# Side-chain replacements in a minibinder against a Bacillaceae PRD domain-containing protein

Target, a PRD domain-containing protein from Bacillaceae: MRLKKVLNNNAVLVTDGDGEKVAFGAGIAYGMRKNDLIHFQKVEKLFVMKENEKLQQLLSRIPEEHFIISEEIISYAEQYLGSKLSEHIHLALTDHVSYTIDRIKQGIHLKNDLLNEIKILYSKEYEIGLWAINRMKEKCNIEVTVDEAAYIALHIHTMRLQEDE

Starting minibinder: NREREAVKNLSEELEEGYPDVSEEEVERRIREEVSDEELRERALDIVRRVFRTADRSSSREQRAPLFSLLAELLARILREER

Here is the predicted structure of the unmutated complex.
Amino acid sequence: MRLKKVLNNNAVLVTDGDGEKVAFGAGIAYGMRKNDLIHFQKVEKLFVMKENEKLQQLLSRIPEEHFIISEEIISYAEQYLGSKLSEHIHLALTDHVSYTIDRIKQGIHLKNDLLNEIKILYSKEYEIGLWAINRMKEKCNIEVTVDEAAYIALHIHTMRLQEDE
Amino acid sequence: NREREAVKNLSEELEEGYPDVSEEEVERRIREEVSDEELRERALDIVRRVFRTADRSSSREQRAPLFSLLAELLARILREER
Repeated sequence: MRLKKVLNNNAVLVTDGDGEKVAFGAGIAYGMRKNDLIHFQKVEKLFVMKENEKLQQLLSRIPEEHFIISEEIISYAEQYLGSKLSEHIHLALTDHVSYTIDRIKQGIHLKNDLLNEIKILYSKEYEIGLWAINRMKEKCNIEVTVDEAAYIALHIHTMRLQEDE
Repeated sequence: NREREAVKNLSEELEEGYPDVSEEEVERRIREEVSDEELRERALDIVRRVFRTADRSSSREQRAPLFSLLAELLARILREER
């Protein structure tokens, strides 16, 4: 795979015979230029998704740590549920997580009036949301309430594939 | 029957990406299409709570899961109709 564009220090747009992909990995862009062969051993995740352009835009504008946290949450969720989520989750959850971190750092804490309904209806996703907010607290040194766990649970639930219905 | 169909249509519109649909329009449709008073008041309560929660979100994409939940809650109210 050859580098087409640097998105950030940890994400690059690459191309091969099959088309464009987003390669993610720690330091994958370091010292790299257009058309260089990427260091395959640095590739931690490879994204082949219909919304590739939206993913490129997102990775170019947000702090890299927010994407890392979101990907950890997605990996945990898929392990906890025993199934893959829709590929759109990489955009939807990352956008939400980044917005949440930024908002909380500005002193804005949202209340979720549907907390009880989410806990009852989407209990597995709510447990994942509780894990997620603890991860966000650890990485970003912020106060995150269970209302935010419920918001994360909603994103996870809507991205479950139909076979899990 | 008409009430079930009206709620189903609204749920489908919300899931299909009408994230800019106003609370007033949703409430108006529920008042016009749902004649059973108990069912109507339960549906209106859920709508108000969803929109109150959603107004704190910044983008259409962030609001979309709340409207999916609204659709699920409205569908459950319909199934509980006895």

Every structure and outcome below is a prediction, and none rests on a binding measurement.

## Round 1: R56P and L69N

In the starting design, which serves as the first reference, binder R56 in helix 3 hydrogen-bonds to the backbone of target K111. Binder L69 in helix 4 lies against target L114, I118, Y122 and L154. Replacing them with proline and asparagine is computed to be unfavorable, and the reference stands.

P56 makes no lasting contact. N69 hydrogen-bonds to Y122 and still meets L154, but leaves L114 and I118, while binder E72 gains a hydrogen bond to target H157. The new bonds probably do not repay the lost nonpolar contact, though a proline in a helix may share the blame.

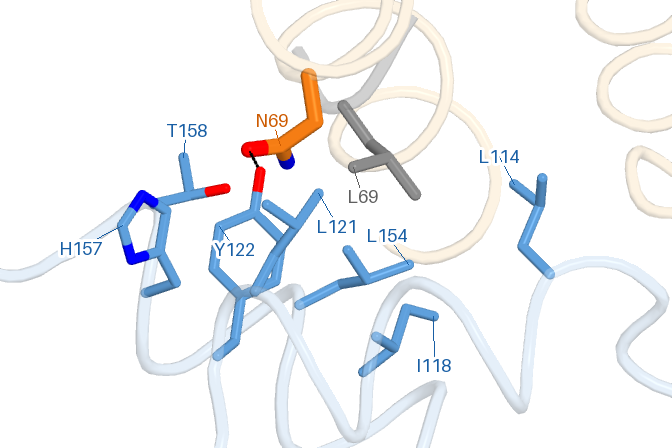
L69N among target L114, I118, Y122 and L154, with the old side chain in gray, the new in orange and target residues in blue. The close-ups each come from a single predicted structure, whose polar contacts are dashed; only those that persist from model to model count as bonds in the text.

## Round 2: R56Y and S58D

Tyrosine replaces binder R56, the partner of the target's K111 backbone, and aspartate replaces S58, a loop residue that only grazes target Y99. The prediction is essentially unchanged, and neither replacement is kept.

Y56 rests against target L110 and K111, and D58 lies against Y99 and hydrogen-bonds to it. One polar contact has been traded for another, which may explain the even result.

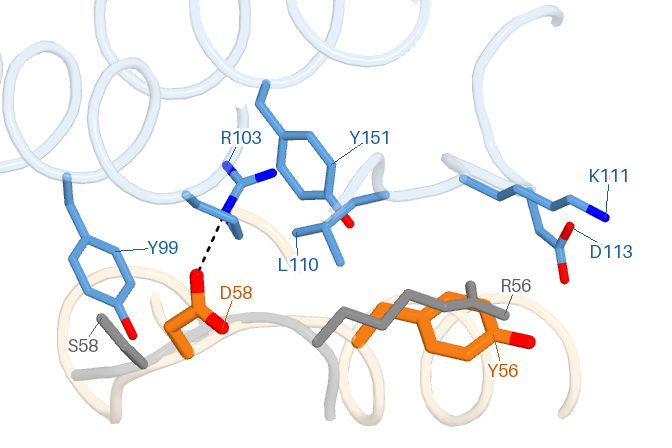
R56Y and S58D with target Y99, L110 and K111.

## Round 3: R49K, R56L and S68Q

Binder R49 in helix 3 hydrogen-bonds to the backbone of target D113 and forms a salt bridge with E117. It becomes lysine, R56 gives up its K111 bond to become leucine, and S68, which skims target T158, becomes glutamine. Together they are computed to be neutral, so the reference stays.

K49 loses the backbone bond but keeps the salt bridge and lies along D113 and L114. L56 meets target L110, Q68 remains marginal, and binder E72 bonds to target Y122. Retaining the charge pair plausibly softens the change at 49.

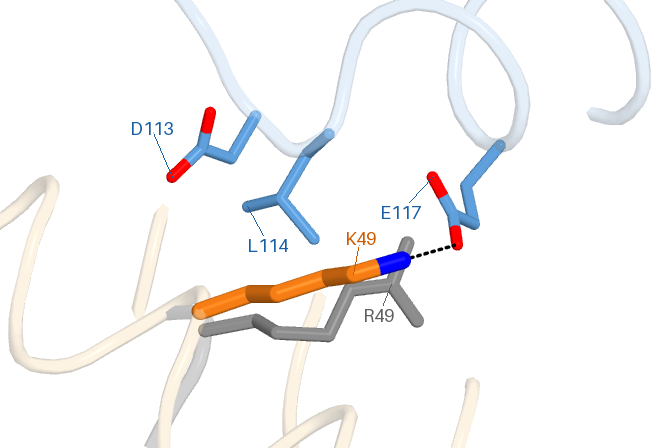
R49K beside target D113, L114 and E117.

## Round 4: T53I and Q62Y

Binder T53 in helix 3 hydrogen-bonds to the backbone of target D113 and touches Y151, while Q62 in helix 4 lies against target H96 and Y99. With isoleucine and tyrosine in their places, the design comes out behind in the prediction and is dropped.

Y62 keeps the same neighbors. I53 touches target N112, D113, L114 and Y151, but its side chain cannot hydrogen-bond. Covering a polar backbone group without giving it a partner is a likely cost, although neither replacement is isolated.

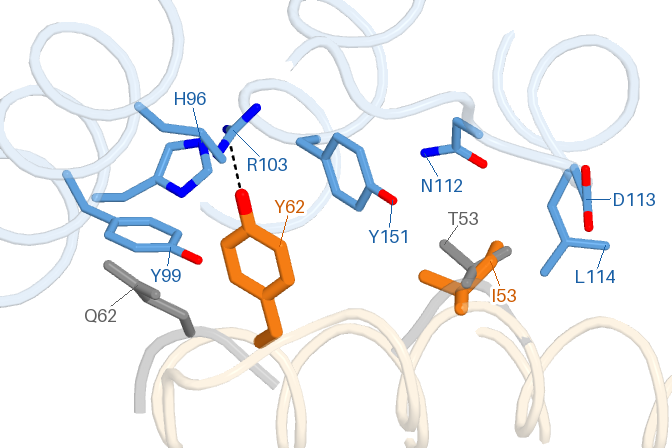
T53I and Q62Y with target H96, Y99, D113 and Y151.

## Round 5: R52Q, L69I and L73F

Glutamine replaces binder R52, which forms a salt bridge with target D113. Isoleucine replaces L69 in the patch around target L114 and L154, and phenylalanine replaces L73, which rests against target E117 and L121. The set is computed to be unfavorable and is discarded.

The binder cannot be placed reliably, so no new contacts can be read. Losing a charge pair and reshaping the leucines are both possible causes.

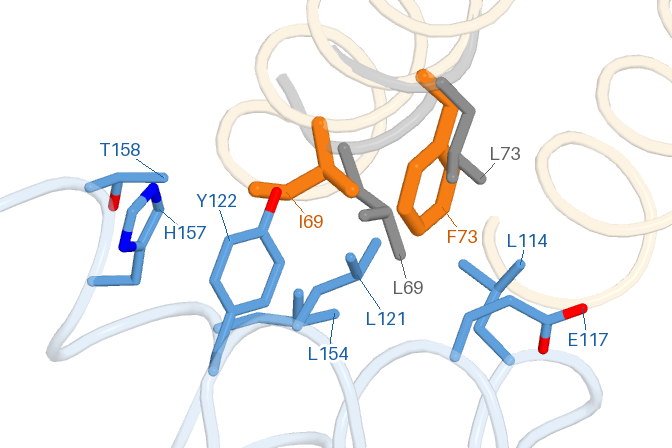
L69I and L73F near target L114, E117, L121 and L154.

## Round 6: R56L

Leucine alone replaces binder R56, the residue bonded to the target's K111 backbone. The prediction puts this design level with the reference, which is retained.

L56 only brushes target L110 and K111. Because the replacement is isolated, it suggests that the arginine's hydrogen bond contributes little net benefit here.

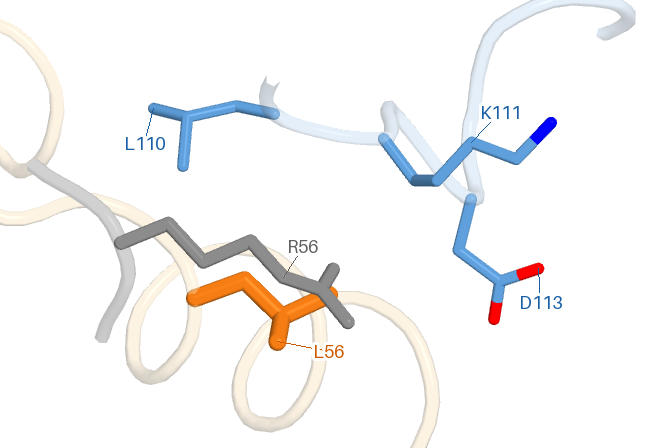
R56L next to target L110, K111 and D113.

## Round 7: R56Y and E72Y

Tyrosines replace both binder R56, with its bond to target K111, and E72, which lightly touches target Y122. In the prediction the pair comes out behind, leaving the reference in place.

Y56 meets target L110. Y72 settles against target L121, and binder R76 loses its own contact there. Since R56Y was tolerated in round 2, suspicion falls on Y72, which may simply displace a useful neighbor, though S58D accompanied that earlier test.

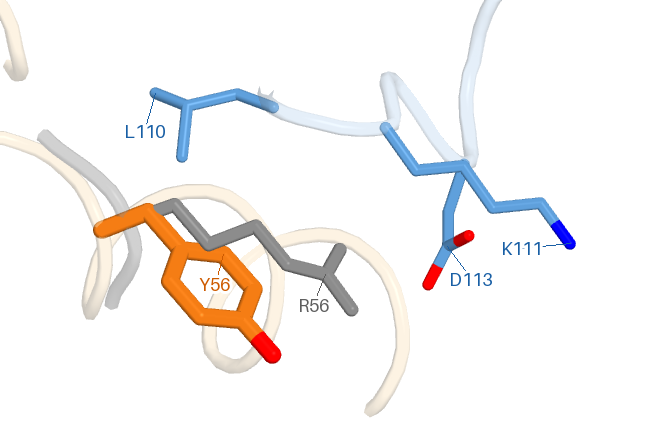
R56Y beside target L110, K111 and D113.

## Round 8: R49H, R56H and S68A

Histidines replace binder R49, the partner of target D113 and E117, and R56, the partner of K111. Alanine replaces S68 at the margin of target T158. The combination is computed to be strongly unfavorable and is not kept.

No dependable model of the complex emerges. Histidine is shorter than arginine or lysine and mostly uncharged at neutral pH, so it would be unlikely to preserve the E117 salt bridge. That explanation remains a guess among simultaneous changes.

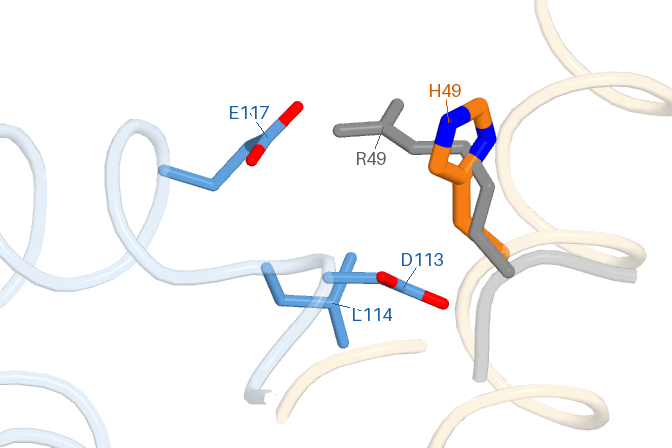
R49H with target D113, L114 and E117.

## Round 9: T53N

Binder T53, which bonds to the backbone of target D113 and touches Y151, becomes asparagine. This replacement is computed to be favorable, and the design becomes the reference.

N53 keeps the backbone bond, lies against D113, and adds hydrogen bonds to D113 and Y151. An amide can donate and accept through separate atoms, which probably lets it link these polar groups better than a threonine hydroxyl. The isoleucine of round 4 could offer none of this.

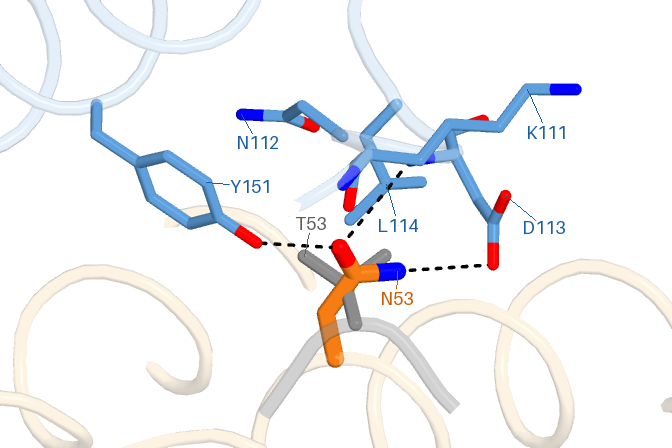
T53N with target D113, Y151 and neighboring residues.

## Round 10: L66R and R76M

Both positions lie in the binder's helix 4, L66 against target L154 and R76 against target L121. With arginine at 66 and methionine at 76, the design comes out far behind in the prediction, and the reference holds.

The binder's placement is too uncertain to show contacts. Forcing a charge against nonpolar L154 seems the likelier penalty, but R76M is not tested separately.

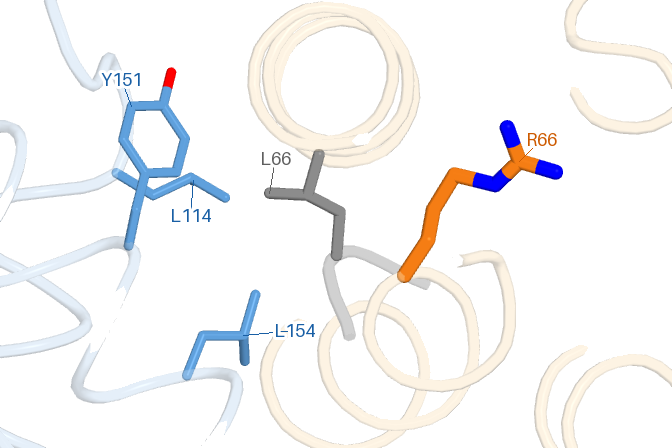
L66R near target L114, Y151 and L154.

## Round 11: Q62M and P65A

In the current reference, binder Q62 hydrogen-bonds to target D95, and P65 lies against target L154, H155 and T158. Methionine and alanine at these positions come out ahead in the prediction, and both are carried forward.

M62 lies against target Y151, L154 and H155, while A65 retains L154 and T158. Binder E61 gains contact with target A92, and S58 leaves Y99. Flexible methionine may suit this largely nonpolar surface, and alanine may steady helix 4. The credit cannot be divided between them.

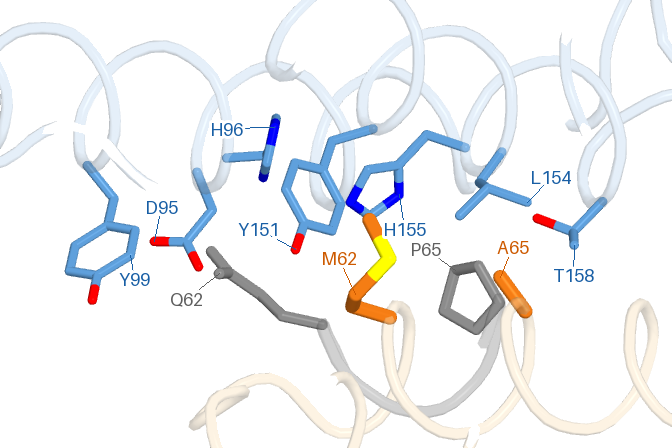
Q62M and P65A with target D95, Y151, L154, H155 and T158.

## Round 12: R49K and R52Y

Lysine replaces binder R49, which touches target D113 and L114, bonds to the D113 backbone and pairs with E117. Tyrosine replaces R52, the salt-bridge partner of D113. The result is computed to be unfavorable, so the reference is unchanged.

K49 keeps only its nonpolar contact with D113 and L114, and Y52 scarcely reaches D113. Binder N53 and R56 also lose their bonds to the target backbone. R49K was tolerated in round 3 with R52 present, which suggests that these polar contacts support one another.

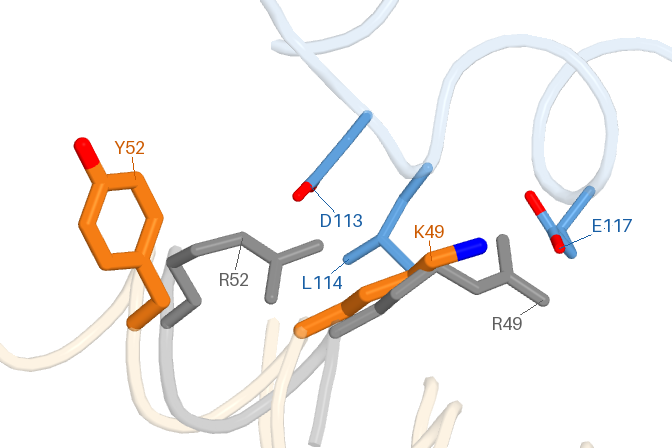
R49K and R52Y facing target D113, L114 and E117.

## Round 13: M62L and L69M

Binder M62, against target Y151, L154 and H155, becomes leucine. L69, against target L114, I118, Y122 and L154, becomes methionine. The prediction has this exchange coming out behind, and it is set aside.

L62 keeps the same partners, but M69 trades L154 for L121, and binder N53 loses its backbone bond and close fit to target D113. Nonpolar character alone seems insufficient: a change of shape may shift the binder enough to disturb contacts on the neighboring helix.

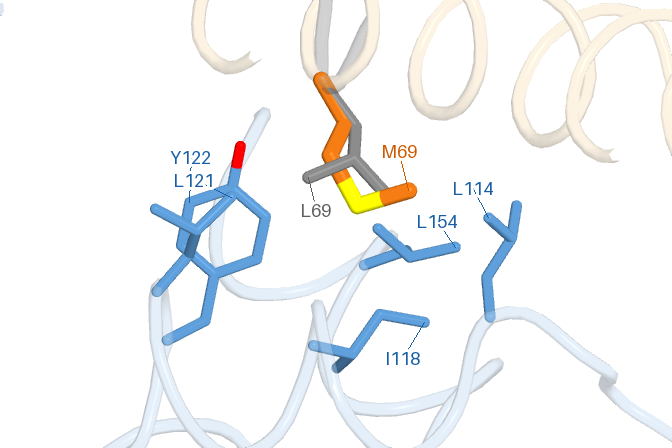
L69M among target L114, I118, L121, Y122 and L154.

## Round 14: S57F and E61D

Phenylalanine replaces binder S57, a loop residue with no persistent target contact. Aspartate replaces E61 in helix 4, which hydrogen-bonds to target H88 and touches A92. The pair is computed to be favorable and gives a new reference.

F57 nestles against target H96, Y99, L110 and Y151. The shorter D61 keeps the H88 bond and lies against both H88 and A92, while binder M62 loses target L154. Filling an aromatic-rich site is the most apparent source of the gain, though D61 may contribute.

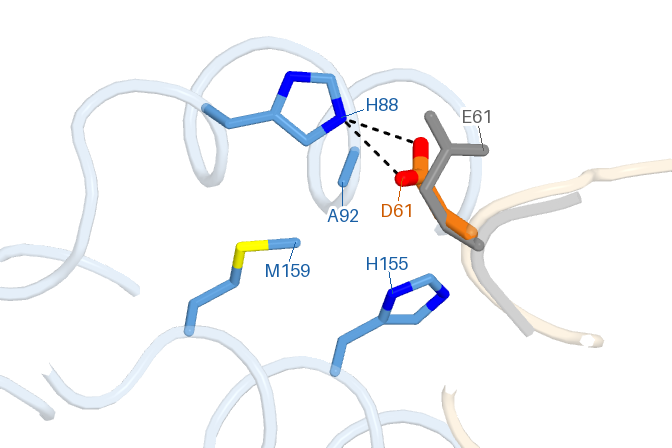
E61D with target H88, A92, H155 and M159.

## Round 15: E13L, S58P and S68V

Binder E13 in helix 1, S58 in the loop and S68 in helix 4 all lack consistent target contact in the reference. With leucine, proline and valine respectively, the design comes out ahead in the prediction, and all are kept.

P58 rests against target Y99, V68 grazes Y122, and binder M62 regains target L154. Proline may stiffen the loop while offering its ring to the tyrosine. L13 stays off the interface, so contacts do not explain any part it plays.

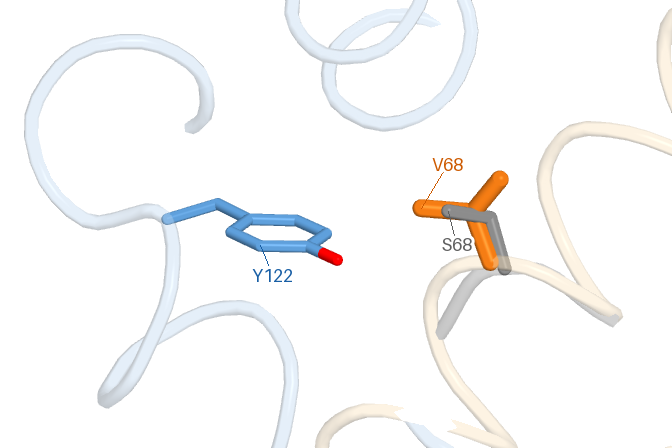
S68V near target Y122.

## The resulting design

The best design carries E13L, T53N, S57F, S58P, E61D, Q62M, P65A and S68V. It comes out far ahead of the start in the prediction, with a confidently modelled interface.

Final minibinder: NREREAVKNLSELLEEGYPDVSEEEVERRIREEVSDEELRERALDIVRRVFRNADRFPSRDMRAALFVLLAELLARILREER

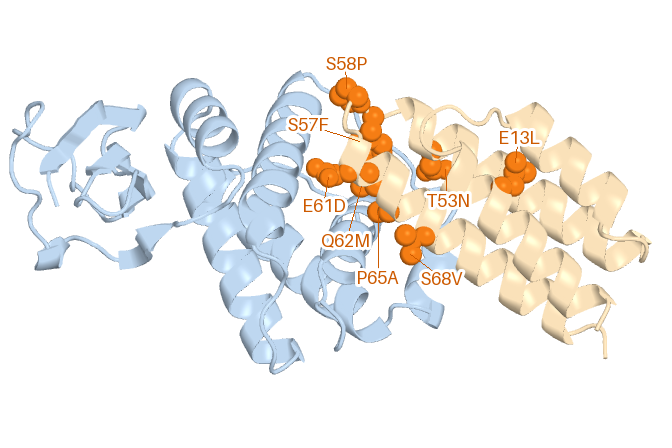
The whole complex, with the target in pale blue, the binder in pale orange and side chains that differ from the start as orange spheres.

## What the target wants from a binder

Around target D113 and E117, the predictions favor polar partners on binder helix 3: positive charge at 49 and 52, and asparagine at 53 to link D113 with Y151. Binder V50 covers nearby target L114. Position 56 is more forgiving, accepting leucine with little predicted change.

Along target L114, I118, L121, Y122 and L154, they favor the leucines at binder 66, 69 and 73, with R76 against L121. The favored combination near target L154 adds methionine at 62 and alanine at 65. In the binder's loop, phenylalanine at 57 and proline at 58 meet the rings around target Y99, and aspartate at 61 bonds to target H88.

The predictions argue against polar or charged side chains at binder 66 and 69, reshaping L69, crowding R76, and stripping partners from target D113 and E117. These cautions come from combined replacements and are less certain than the isolated gain from T53N.